# Substitutions in a minibinder against a Fundidesulfovibrio RsbRD N-terminal domain protein

A lone tryptophan, next to a leucine on a helix, marks the mostly helical site considered here. The target is the RsbT co-antagonist protein RsbRD N-terminal domain-containing protein from Fundidesulfovibrio, and the sequence shown may be just one domain of it. The binder is a 74-residue minibinder. All structures and effects on binding come from computation, and none has been measured.

Target sequence: MNSVEKLLAEHREAIVQDWHHLILDTYPPETAKLWKKGGDPFHNPVGARIVEAAKACMDYLVDGREHLDRAIEELDQLIRVRAVQNFTPSQAAGFIFLLKKAIRERLWHQLKTLGAWEQFVALESRIDGLALASLDLYSKCREKLNEIKLNDLRREQVQLLKRARLIVDFGEGEPAA

Starting binder sequence: MESRFEREIRELERVMRSLEGKMTPEQRKRYEKLEKLAPELRGDDDDDDDESVTPYIEVLLMFYDLYTDVVFPR

Each mutant is made from the working design, meaning the best binder so far, and is compared with it. Substitutions are always in the binder.

1. Tyr64Gln replaces an aromatic residue on helix 3 with a smaller amide. The tyrosine has no contacts to describe, because the starting design cannot be placed reliably on the target. The mutant is predicted to bind far better and becomes the working design. Gln64 lies against target Val84 and Gln85 and forms a hydrogen bond with the latter. Glutamine probably suits this mixed spot because its methylene groups can meet the valine while its amide finds a polar partner.

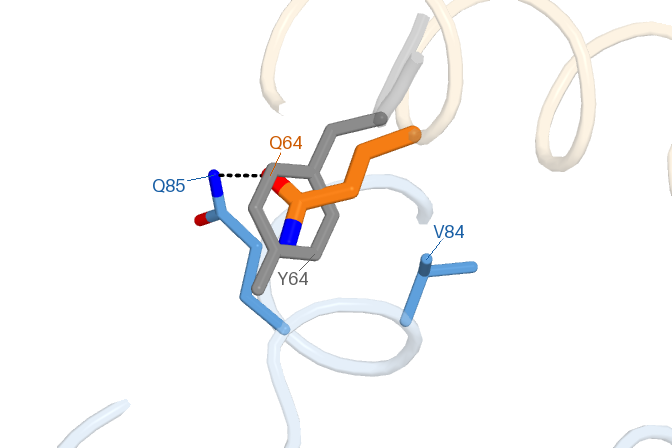
Tyr64Gln beside target Val84 and Gln85, with the old side chain in gray, the new one in orange and target residues in blue. Here and below, any dashes link polar atoms that lie close in one sampled model; a bond that most other predictions lack is treated as absent in the text.

2. Glu58Asn/Thr68Val changes two residues on helix 3, where Glu58 touches target His43 and Thr68 touches target Arg80 and Val81. Computed binding goes up, and both substitutions are carried forward. Val68 keeps the threonine's partners and adds target Val84, while Asn58 only grazes target Leu34. Binder Asp50 and Met62 lose their packing against target Lys33 and Pro45, respectively. Trading a hydroxyl for a methyl beside two valines plausibly improves the hydrophobic fit, but neither substitution is tested alone, so the credit cannot be assigned.

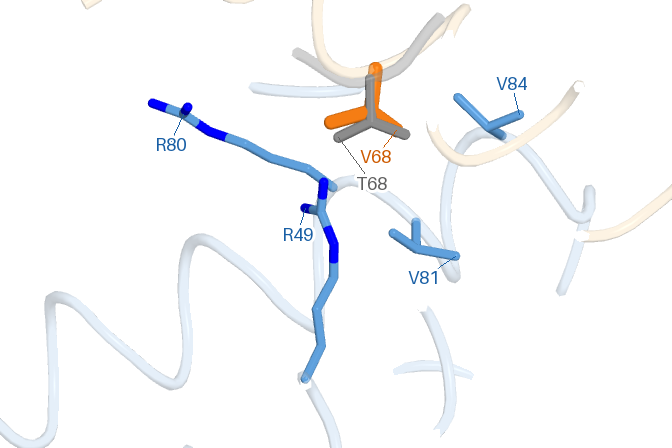
Thr68Val with target Arg49, Arg80, Val81 and Val84.

3. Asp65Leu removes a helix 3 carboxylate that rests on target Pro45 and forms a salt bridge with target Arg49. This mutant ranks higher and takes over as the working design. Leu65 still meets the proline and also reaches target Val81. Covering these nonpolar side chains appears to be worth more than the salt bridge, perhaps because an aspartate must shed water to sit here.

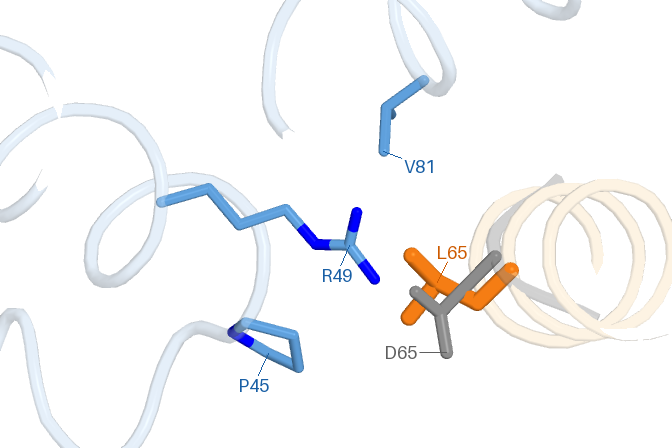
Asp65Leu with target Pro45, Arg49 and Val81.

4. Thr54Ala/Ile57Leu alters an earlier stretch of helix 3. Thr54 contacts target Leu34, and Ile57 sits among target Glu30, Thr31, Leu34 and Trp35. The pair is computed to be unfavorable and is dropped. Ala54 retains its contact, but Leu57 merely brushes target Thr31 and Leu34. Leucine branches farther from the backbone than isoleucine and may fill this space poorly, although the alanine could also contribute.

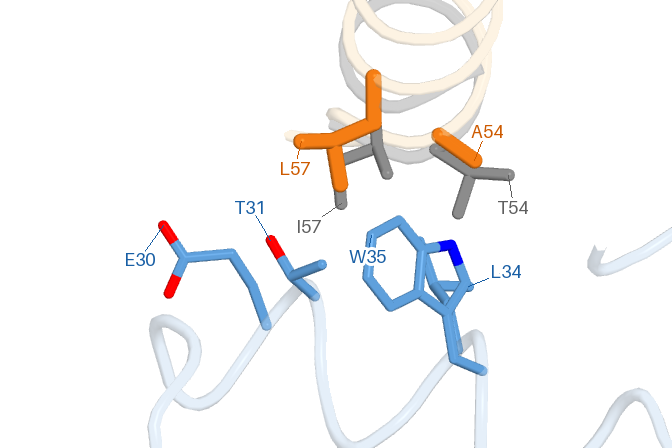
Thr54Ala/Ile57Leu with target Glu30, Thr31, Leu34 and Trp35.

5. Asp50Glu lengthens an acidic side chain on helix 3 that pairs with target Lys33. Computed binding stays about level, so the working design keeps Asp50. Glutamate makes the same salt bridge, while binder Phe5 loses contact with target Glu30. The flexible lysine can presumably reach a carboxylate at either length.

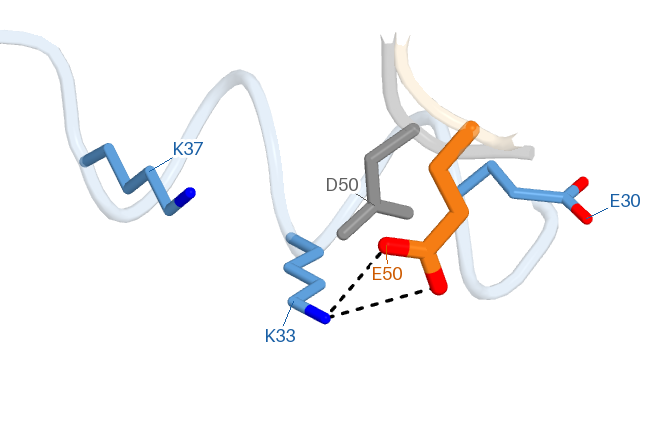
Asp50Glu with target Glu30, Lys33 and Lys37.

6. Val53Lys puts a positive charge on helix 3 where valine leans against target Glu30. The mutant ranks about the same and is not kept. Lys53 touches the glutamate too, but forms no salt bridge with it. Bringing opposite charges near each other does not ensure that they pair.

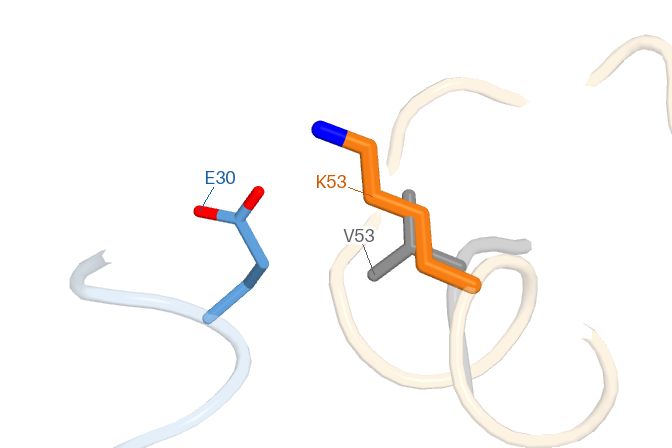
Val53Lys next to target Glu30.

7. Glu32Ala trims a helix 2 residue that has no lasting contact with the target. Predicted binding is essentially unchanged, and Glu32 stays. Alanine finds no partner either, which suggests that this position lies outside the interface.

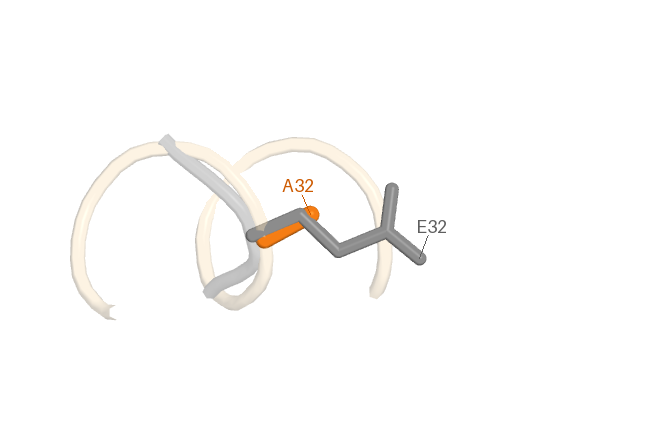
Glu32Ala, with no target residue near enough to be drawn.

8. Leu19Phe places an aromatic ring on helix 1, where leucine rests against target Ile148. The mutant is predicted to bind worse and is set aside. Phe19 still touches the isoleucine, but binder Phe5 parts from target Glu30, and binder Asp50 loses its salt bridge to target Lys33. The rigid, bulkier ring may shift the binder enough to loosen other parts of the interface.

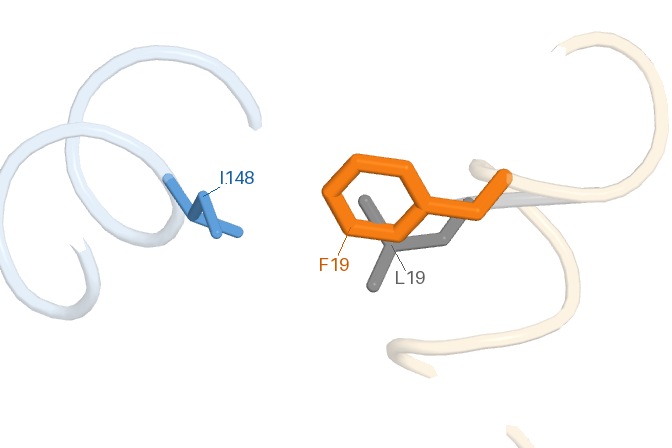
Leu19Phe next to target Ile148.

9. Arg14His/Thr54Phe changes a helix 1 arginine that forms a salt bridge with target Asp152, together with the helix 3 threonine on target Leu34. The combination is computed to be roughly neutral and is not adopted. His14 hydrogen-bonds to the aspartate, Phe54 covers target Lys33 and Leu34, and binder Glu51 gains a salt bridge to target Lys37. Both positions may be tolerant, or a gain at one may offset a loss at the other.

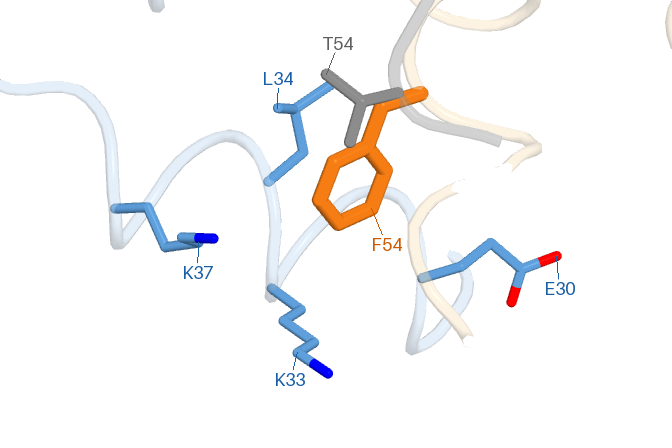
Thr54Phe with target Glu30, Lys33, Leu34 and Lys37.

10. Glu8Lys reverses a charge on helix 1 at a residue with no consistent target partner. The ranking hardly moves, and the working design stands. Lys8 does not engage the target either, which probably explains why its charge matters little. The contact between binder Phe5 and target Glu30 disappears without evident cost.

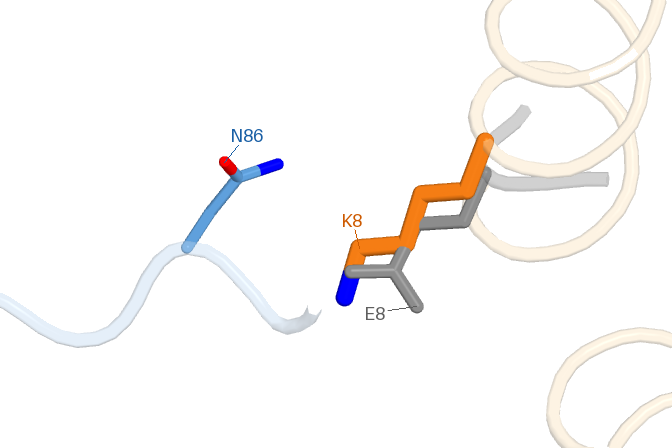
Glu8Lys with target Asn86.

11. Ser18Arg enlarges a helix 1 residue that only just reaches target Asp152. Computed binding holds steady, and the serine is retained. Arg18 lies against the aspartate, while binder Arg14 loses its salt bridge to that same residue. One arginine seems to displace the other, with no net benefit.

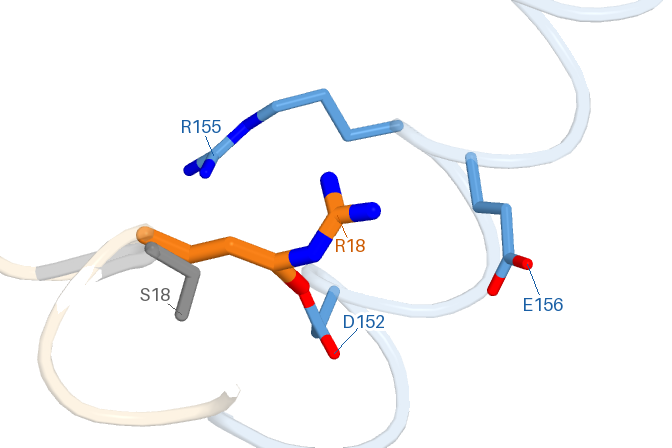
Ser18Arg with target Asp152, Arg155 and Glu156.

12. Asp49Ser removes a helix 3 charge that makes no regular contact with the target. This mutant is predicted to bind about as well as the working design and is not carried forward. Ser49 also stays clear of the target. The salt bridge between binder Arg4 and target Glu30 is lost, suggesting that the interface depends little on it.

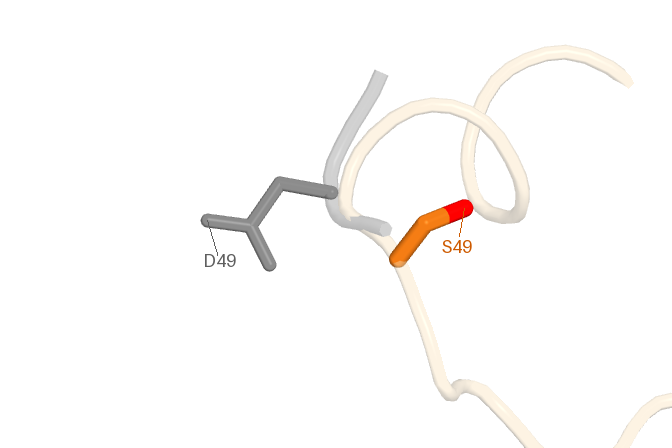
Asp49Ser, with the old binder superimposed on the new placement and no target residue close enough to be drawn.

13. Val71Phe introduces a large ring at the end of helix 3, where valine nestles among target Lys144, Leu145 and Ile148. Computed binding goes down sharply, and Val71 stays. Phe71 touches the leucine and isoleucine and makes a backbone hydrogen bond with the lysine. On helix 1, however, binder Arg14 loses its salt bridge to target Asp152, and binder Leu19 comes off target Ile148. The ring is probably too large for the space and pushes helix 1 and this target helix apart.

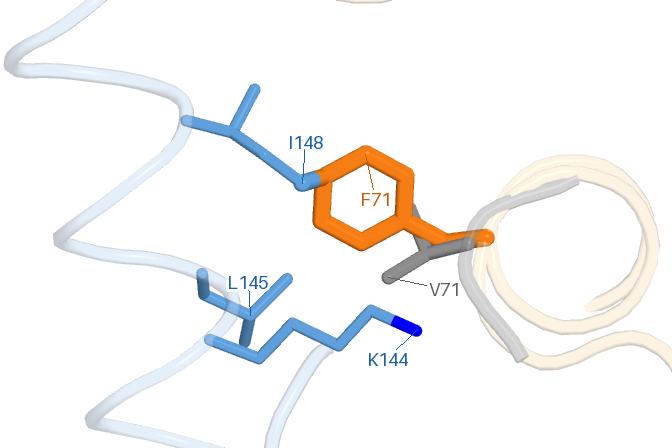
Val71Phe with target Lys144, Leu145 and Ile148.

14. Leu19Arg swaps the helix 1 leucine on target Ile148 for a long, charged side chain. The mutant ranks level with the working design, which keeps its leucine. Arg19 preserves the isoleucine contact and forms a salt bridge with target Asp152, but comes close to the positive charge of target Arg155. Binder Ser18 gains a hydrogen bond to the aspartate, while binder Arg4 and Arg14 lose their salt bridges. These effects may cancel, and arginine's flexible stem seems to fit where a stiff ring does not.

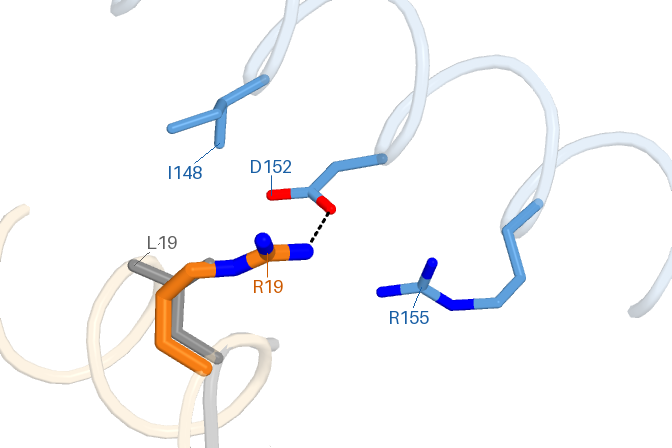
Leu19Arg with target Ile148, Asp152 and Arg155.

15. Arg74Tyr changes the binder's C-terminal residue, which hydrogen-bonds to target Gln77 and lies near the like charge of target Arg49. The substitution makes little difference to predicted binding and is left out. Tyr74 has only a glancing contact with the glutamine. Relief of repulsion may balance the lost hydrogen bond, or the chain end may simply contribute little.

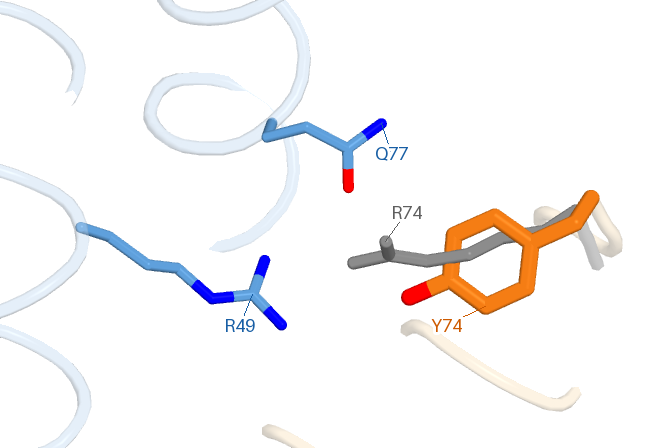
Arg74Tyr with target Arg49 and Gln77.

16. Phe5Trp enlarges a helix 1 ring that lies against target Glu30. Computed binding is much the same, so Phe5 remains. The tryptophan only skims the glutamate. Other mutants lose this contact without penalty, so it is probably peripheral.

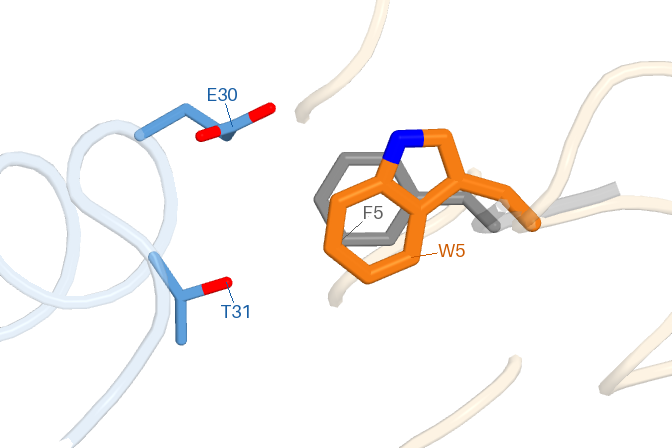
Phe5Trp with target Glu30 and Thr31.

17. Ser18Arg/Ile57Leu replaces the helix 1 serine that grazes target Asp152 and the helix 3 isoleucine that contacts target Glu30, Thr31, Leu34 and Trp35. The mutant ranks lower and is discarded. Arg18 meets the aspartate but approaches target Arg155, and Leu57 keeps only the threonine contact. Binder Asp69 gains a salt bridge to target Arg49, while binder Phe5 and Val71 separate from target Glu30 and Leu145, respectively. Since Ser18Arg alone is neutral, poorer packing by Leu57 is the likelier cause, in agreement with mutant 4.

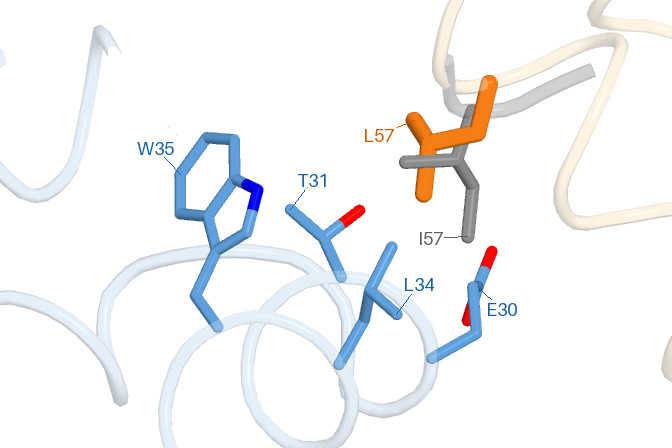
Ile57Leu with target Glu30, Thr31, Leu34 and Trp35.

18. Tyr67Thr shrinks a helix 3 residue that spans target Val84 and Leu145. It is computed to be neither favorable nor unfavorable, and the tyrosine is kept. Thr67 holds on to the valine but no longer reaches the leucine, while binder Ser18 settles against target Asp152. The ring appears dispensable, perhaps because binder Val71 and Phe72 also cover that leucine.

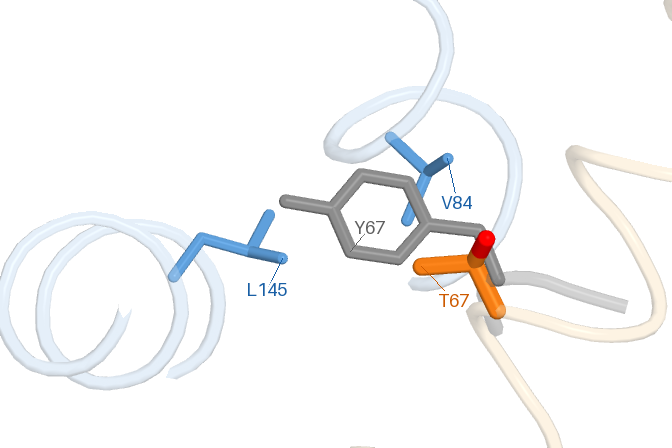
Tyr67Thr with target Val84 and Leu145.

The best design overall is mutant 3, which carries Glu58Asn/Tyr64Gln/Asp65Leu/Thr68Val. It is predicted to bind far better than the starting design, and its interface is modelled with confidence.

Final binder sequence: MESRFEREIRELERVMRSLEGKMTPEQRKRYEKLEKLAPELRGDDDDDDDESVTPYINVLLMFQLLYVDVVFPR

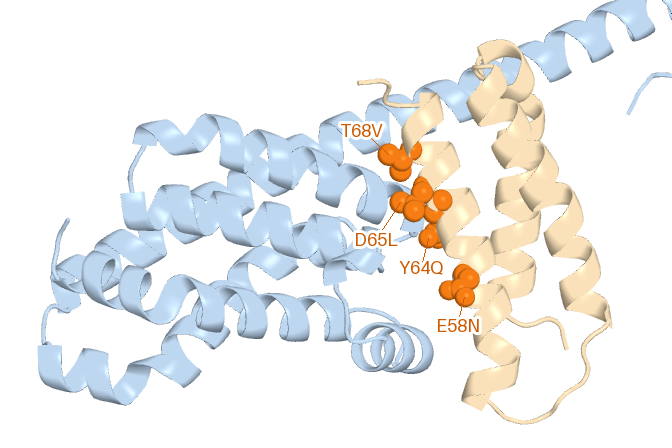
The whole final complex, with the target in pale blue, the binder in pale orange and the side chains that differ from the start as orange spheres.

The predictions favor a binder that lays a row of closely fitted, mostly aliphatic side chains along helix 3. In the middle, they prefer glutamine at binder position 64, where it can hydrogen-bond to target Gln85, and leucine over a salt-bridging aspartate at 65, against target Pro45 and Val81. Valine at 68 suits target Val81 and Val84, though its benefit is seen only together with Asn58.

On either side, shape appears to matter as much as hydrophobicity. Binder position 57 favors isoleucine against target Leu34 and Trp35, and position 71 favors a compact valine against target Leu145 and Ile148. On helix 1, position 19 accepts leucine or a flexible arginine. Binder Leu61 contacts target Trp35 and Val46, and binder Phe72 contacts target Arg80, Cys141, Lys144 and Leu145, but neither is varied, so their preferences are unknown.

The substitutions to avoid, by these predictions, are phenylalanine at 71 above all, phenylalanine at 19, and probably leucine at 57. Rearranging charges around the edge of the interface leaves computed binding about where it is, so the predictions put more weight on the fit of the nonpolar row and its one glutamine than on additional salt bridges.